Q: How can a small binder grip a mostly helical surface where exposed hydrophobic side chains lie among charged ones? The target is a histidine phosphatase family protein from Nocardiaceae.

Target sequence: MVRLTLLAHASTEAQRAVRFPADEPLSQRGRRELGRAVAPVADRVVVAPERRTTETAAALGATAAVDPALRDLDYGDWAGLAMDEVPAAGLHEWLTDPHAAPHGGESVAALGDRVAGWLDGLAPGRVVAVTHPAVIRAATGYALGAEPRAFWRIDVRPLARVRLHGRAGRWSLRLD

Starting minibinder: SKSASFTVTQLDADNPVKVEAKDGKVSIESAGEVKLSSFDPKKLYVSFKYKKGDKKAFVFVDLKAGEVFILNN

Backbone model:
Amino acid sequence: MVRLTLLAHASTEAQRAVRFPADEPLSQRGRRELGRAVAPVADRVVVAPERRTTETAAALGATAAVDPALRDLDYGDWAGLAMDEVPAAGLHEWLTDPHAAPHGGESVAALGDRVAGWLDGLAPGRVVAVTHPAVIRAATGYALGAEPRAFWRIDVRPLARVRLHGRAGRWSLRLD
Amino acid sequence: SKSASFTVTQLDADNPVKVEAKDGKVSIESAGEVKLSSFDPKKLYVSFKYKKGDKKAFVFVDLKAGEVFILNN
Repeated sequence: MVRLTLLAHASTEAQRAVRFPADEPLSQRGRRELGRAVAPVADRVVVAPERRTTETAAALGATAAVDPALRDLDYGDWAGLAMDEVPAAGLHEWLTDPHAAPHGGESVAALGDRVAGWLDGLAPGRVVAVTHPAVIRAATGYALGAEPRAFWRIDVRPLARVRLHGRAGRWSLRLD
Repeated sequence: SKSASFTVTQLDADNPVKVEAKDGKVSIESAGEVKLSSFDPKKLYVSFKYKKGDKKAFVFVDLKAGEVFILNN
């Protein structure tokens, strides 16, 4: 049995500015959100490689191993751009076709495959994973057997926690 | 008639945003500040930036499909 808590990084300036992420640090607001918080108790803590996720794990006092599979969706040529600065036709395609990658990075479906593989390869135990909203959307959709478009129906706020329990290749979403 | 509309409740349920396209024009009724980003009158795609207080978002509405996508908030 795997007991997984997925934790979204704290706020960044890219989020406030309505930009696609690049490798920005946490904002001042993001650091305030963390305050004196501590990580949940776990057998192991893993973290995505980006500054925003490693800074979040560090602020929680966690000794975390970097896991590259938890990296954000690769936004390709759109990284760092304001959402109204990218070609509108490309943005529309990406939002409406889960296999499209108009930015040259990862499609929603490709991210889904990467995250599903990571989930199904997890060793038993209690795991805390500090990662990104896109990864959490993909993981939640996979656990529920949702079609890829469900990705856009999952809203993940800074420091949101999603709990998934895995057993014999089956995942359940746990709500409290 | 040749109009399409959609009401976005996900940003502020008490003050929904109404998006309407009619005769090649788009209107957005909102309690928050709105800046139109794109409008495709054939596909009936509308995107805009939204701000109300501390809440900011980029919103895409497919008026033909009746779907909304809220990016970053």

A: It has to cover the greasy groups while accommodating the charges. Here the binder's strands lay Phe58, Phe60, Phe69 and Leu71 over target Met83, Leu91, Leu95 and Trp152, while binder Lys49 pairs with target Asp84. All structures and outcomes here are computed, and none is a laboratory measurement. Each variant is compared with the template, the best design so far.

Q: Binder Phe60 rests on target His92, Leu95 and Thr96, and binder Leu71 on target Met83, Leu95 and Trp152. What follows from Phe60 to Ile with Leu71 to Met?

A: Predicted binding is essentially unchanged, and the template stays. Ile60 meets target Leu91 and Leu95, while Met71 keeps only Met83. The binder's tail gains hydrogen bonds to target Arg157, which may offset the lost packing.

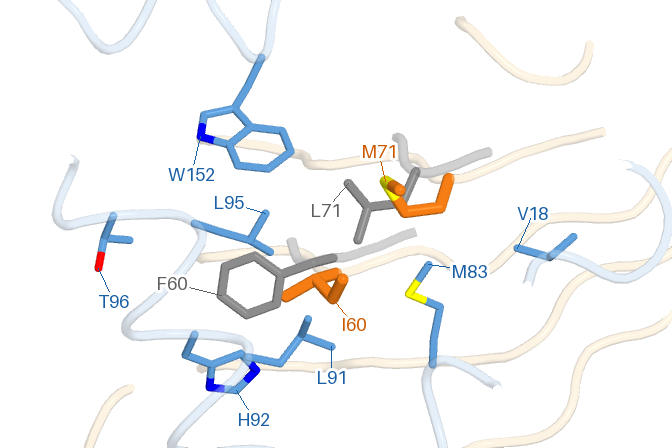
Phe60 to Ile and Leu71 to Met near target Met83, Leu91, His92, Leu95 and Trp152, with old side chains gray, new ones orange and target residues blue. In every panel, a dashed line is a polar contact in that particular model; the text counts only contacts that most of the models share.

Q: Binder Ser37 only grazes target Asp84. What about Ser37 to Arg?

A: It scores below the template. Arg37 hydrogen-bonds to the backbone of target Asp84 and Val86 and reaches Ala88, but binder Phe58 loses target Asp84 and binder Leu71 loses target Leu95. The long side chain may gain its bonds at the expense of packing elsewhere.

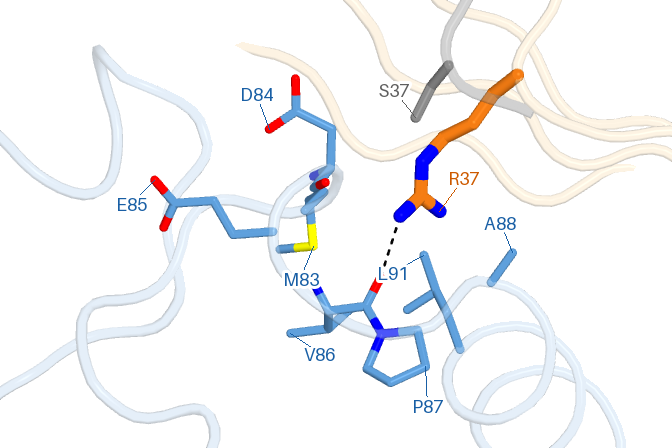
Ser37 to Arg beside target Asp84, Val86 and Ala88.

Q: Binder Phe69 and Leu71 both touch target Leu95 and Trp152. How does Phe69 to Glu with Leu71 to Ile fare?

A: It is expected to be a much weaker binder, with no reliable placement on the target. A carboxylate is costly to bury against hydrophobic groups, though either mutation could be responsible.

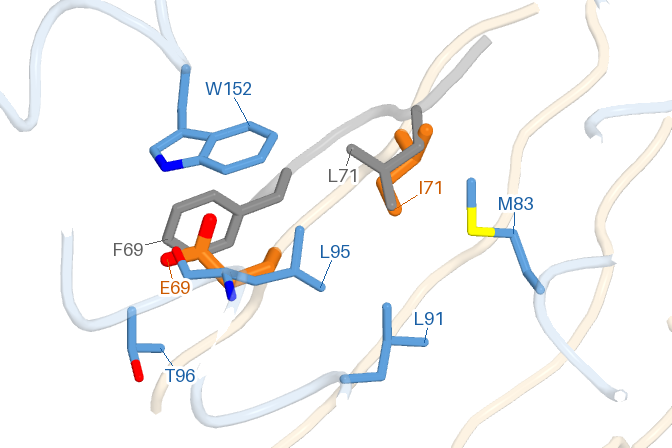
Phe69 to Glu and Leu71 to Ile near target Met83, Leu95 and Trp152.

Q: Binder Phe58 lies against target Met83, Asp84 and Leu91. And Phe58 to Met?

A: The calculation strongly disfavors it and cannot settle on a complex. Methionine is hydrophobic too, so the ring's broad, rigid shape probably matters.

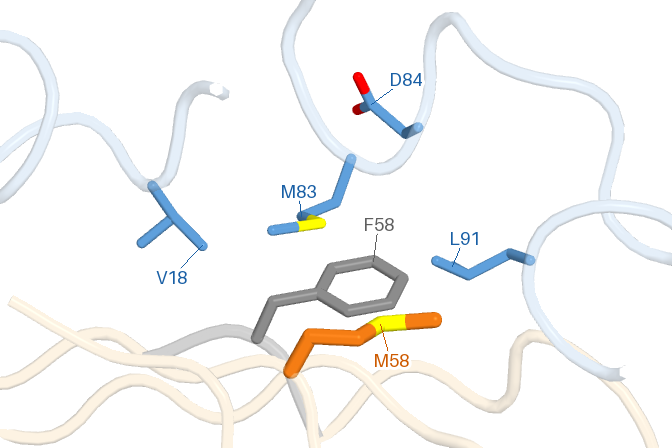
Phe58 to Met near target Met83, Asp84 and Leu91.

Q: Binder Ser38 brushes target Ala88 and His92, while binder Asp54, in a loop, has no steady partner. What if both become Asn?

A: Predicted binding is greatly reduced, and the binder's position becomes uncertain. Such sparse starting contacts do not explain the result.

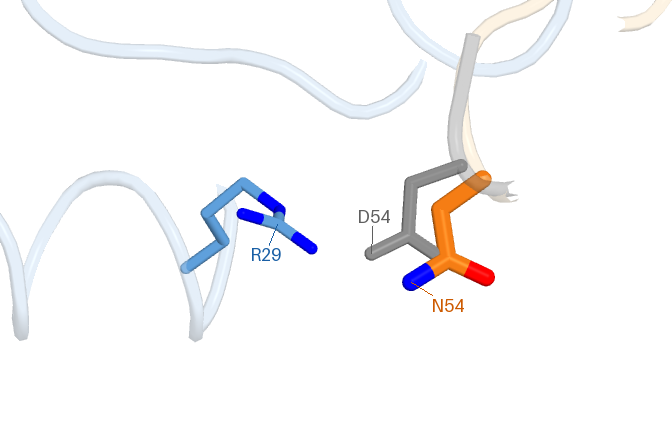
Asp54 to Asn near target Arg29.

Q: What does Phe60 to Gln do, at the binder position facing target His92, Leu95 and Thr96?

A: This variant scores far below the template and has no dependable docking. A polar amide is probably a poor cover for target Leu95.

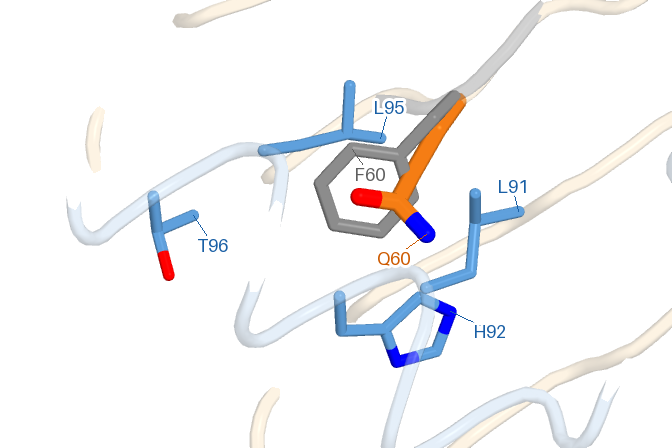
Phe60 to Gln, laid onto the template's pose, with target Leu91, His92, Leu95 and Thr96.

Q: Binder Glu67 forms a salt bridge with target Arg149. What happens with Glu67 to Trp plus Phe58 to Ser, at the ring beside target Met83 and Leu91?

A: The modelled interface deteriorates sharply, leaving no trustworthy arrangement. Both a charge pair and a large hydrophobic surface are removed, and their costs cannot be separated.

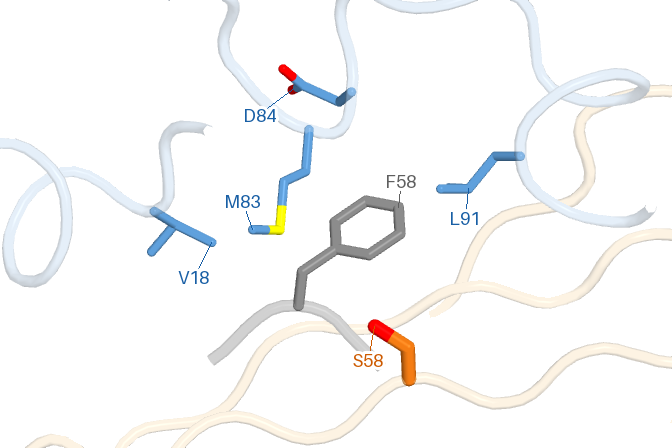
Phe58 to Ser, laid onto the template's pose, with target Met83, Asp84 and Leu91.

Q: What about binder Leu71 to Ile alone, against target Met83, Leu95 and Trp152?

A: Predicted binding falls steeply, with no convincing complex. Isoleucine branches nearer the backbone, which may spoil the fit. This mutation could by itself account for the earlier result with Glu69.

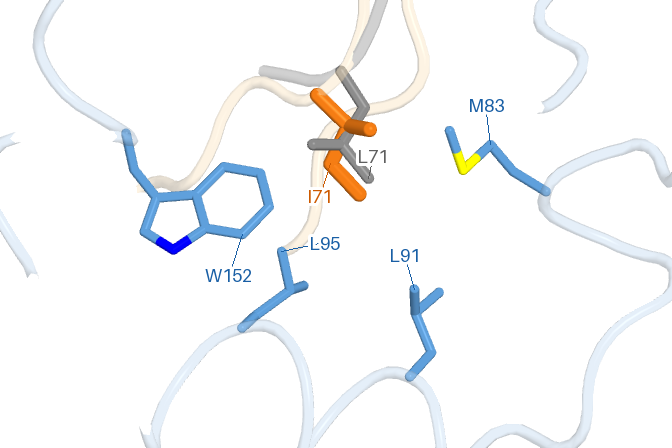
Leu71 to Ile near target Met83, Leu95 and Trp152.

Q: And binder Phe60 to Leu, over target His92, Leu95 and Thr96?

A: It is strongly disfavored, and its placement is unresolved. Hydrophobicity alone appears insufficient. Ile was tolerated here alongside Met71, so a ring is not strictly required, and the contacts do not explain the difference.

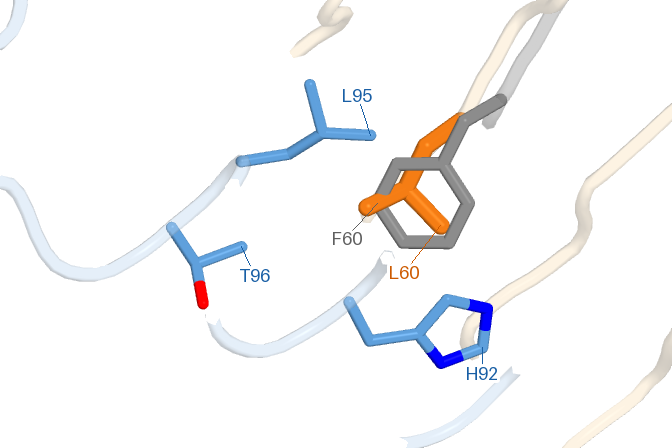
Phe60 to Leu near target His92, Leu95 and Thr96.

Q: Binder Tyr45 touches target His92, and binder Ser37 skims target Asp84. What comes of Tyr45 to Trp with Ser37 to Ala?

A: This is expected to be a much stronger binder, and it becomes the template. Trp45 spans target Ala88, Ala89 and His92, and Ala37 sits against target Asp84. Binder Phe60 adds target Ala88 and Leu91, and binder Lys56 bonds to the backbone of target Arg16, although binder Leu71 loses target Leu95. Small alanines plausibly leave room for a broad indole to lie close to the helix, but neither mutation can be credited alone.

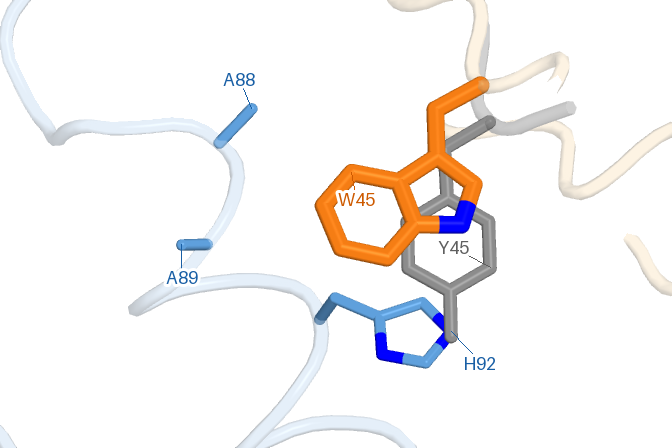
Tyr45 to Trp beside target Ala88, Ala89 and His92.

Q: In this template, binder Asp62 hydrogen-bonds to target His92. How does Asp62 to Glu compare?

A: It scores far lower, with no well-defined binding position. The charge is the same, so the extra methylene probably misplaces the carboxylate or crowds its neighbors.

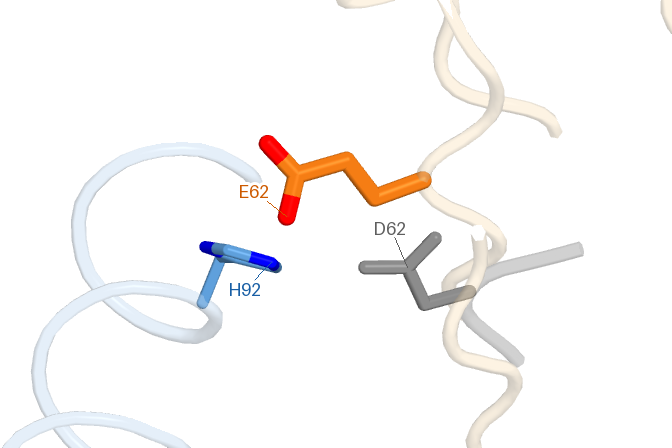
Asp62 to Glu, laid onto the template's pose, with target His92.

Q: Binder Leu71 now touches target Met83 and Trp152. Binder Asn72 bonds to the backbone of target Gln15 and touches Val18 and Met83. What about Leu71 to Phe with Asn72 to Ser?

A: Predicted binding is about level, so the template is kept. Phe71 adds target Trp94 and Leu95, while Ser72 loses the hydrogen bond and makes only glancing contact. Binder Glu67 gains a salt bridge to target Arg153, but binder Ala37, Trp45 and Lys56 give up contacts. The gains and losses may cancel.

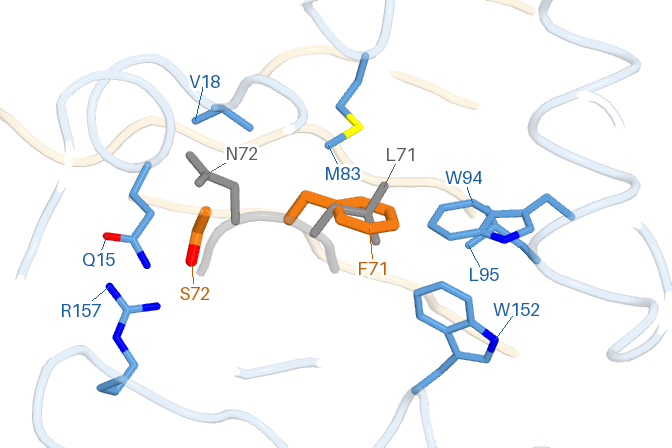
Leu71 to Phe and Asn72 to Ser near target Gln15, Met83, Trp94, Leu95 and Trp152.

Q: What does binder Leu71 to Glu do between target Met83 and Trp152?

A: The modelled interface deteriorates badly. Glu71 keeps Met83 and forms a salt bridge with target Arg137, but loses Trp152. The binder shifts, and its Trp45 leaves target Ala88 and Ala89. The charge pair apparently cannot repay the lost hydrophobic contact.

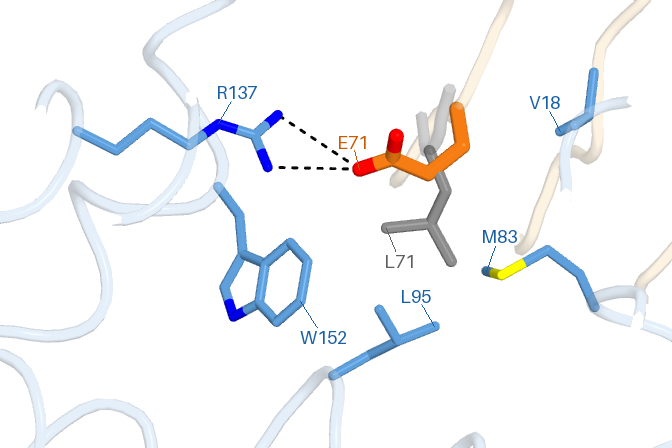
Leu71 to Glu near target Met83, Arg137 and Trp152.

Q: Binder Lys56 touches target Val18 and Arg16, bonding to the arginine's backbone while close to its positive charge. What about Lys56 to Arg together with Leu71 to Phe, beside target Met83 and Trp152?

A: Predicted binding is reduced. Phe71 again adds target Trp94 and Leu95, but Arg56 keeps the like-charge proximity without the hydrogen bond or packing. Binder Asn72 also loses target Gln15 and Val18. Uncompensated repulsion is a plausible cause, though Arg56 is not isolated.

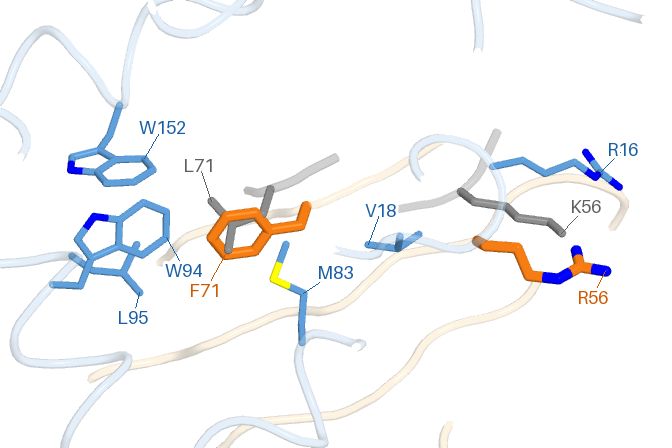
Lys56 to Arg and Leu71 to Phe near target Arg16, Val18, Met83, Trp94 and Trp152.

Q: Binder Phe58 covers target Met83, Asp84 and Leu91, and binder Glu67 pairs with target Arg149. What if both become Ile?

A: The variant is heavily disfavored, and no credible complex emerges. This fits a need for the ring at 58, although losing the salt bridge could contribute.

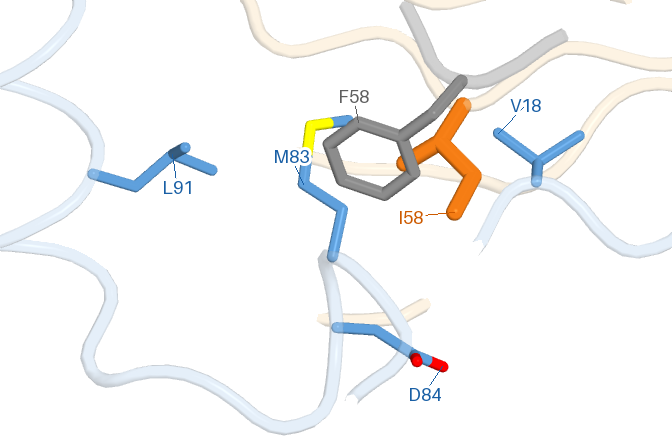
Phe58 to Ile near target Met83, Asp84 and Leu91.

Q: Binder Trp45 spans target Ala88, Ala89 and His92. Binder Lys49 touches target Val18 and forms a salt bridge with Asp84. How does Trp45 to Leu with Lys49 to Tyr fare?

A: It is expected to be a weaker binder. Leu45 reaches only His92, and Tyr49 keeps Val18 but trades the salt bridge for hydrogen bonds to Asp84. Binder Glu67 also loses target Arg149. Reduced helix coverage, lost charge pairing or both may be responsible.

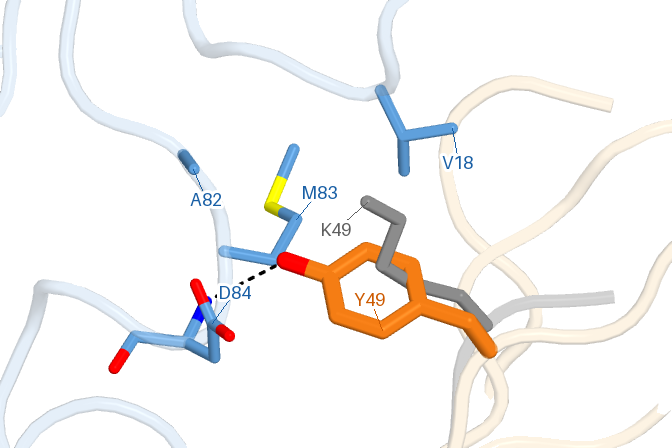
Lys49 to Tyr beside target Val18 and Asp84.

Q: What about binder Lys56 to Ala, at the position touching target Val18 and bonded to the backbone of Arg16?

A: Predicted binding is improved, and this becomes the template. Ala56 still touches target Arg16, and binder Phe58 picks up target Val18 as binder Asn72 lets it go. Removing a positive charge beside the arginine probably outweighs the lost hydrogen bond, consistent with the Arg56 result.

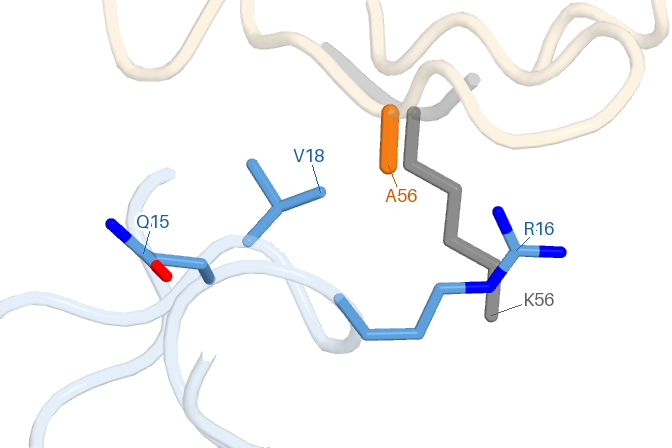
Lys56 to Ala near target Gln15, Arg16 and Val18.

Q: Which design is best overall?

A: It carries Ser37 to Ala, Tyr45 to Trp and Lys56 to Ala. It scores far above the start, and its interface is predicted with confidence.

Final sequence: SKSASFTVTQLDADNPVKVEAKDGKVSIESAGEVKLASFDPKKLWVSFKYKKGDKAAFVFVDLKAGEVFILNN

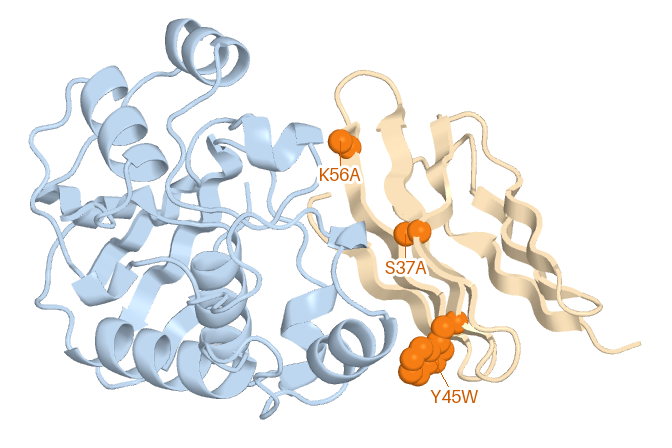
The whole final complex, with the target pale blue, the binder pale orange and side chains differing from the start as orange spheres.

Q: What does this target want from a binder?

A: The predictions favor a closely fitted hydrophobic face. Binder Phe58 covers target Val18, Met83 and Leu91, binder Phe60 lies along target Ala88, Leu91, His92 and Leu95, and binder Phe69 and Leu71 share target Leu95 and Trp152. A broad Trp45 against the target helix is favored in combination with a small Ala37.

Around this face, they favor a short acid at binder position 62 for target His92 and a small, neutral residue at 56 beside target Arg16. The final model also pairs binder Lys49 with target Asp84 and binder Asp54 with target Arg29, though neither is examined alone.

The calculation disfavors Glu at 71, Gln at 60, Arg at 37 and positive charge at 56. It also disfavors seemingly mild swaps: Met at 58, Leu at 60, Glu at 62 and Ile at 71. Side-chain shape appears to matter as much as chemical class, and a new hydrogen bond or salt bridge is not expected to help here if it displaces the packing.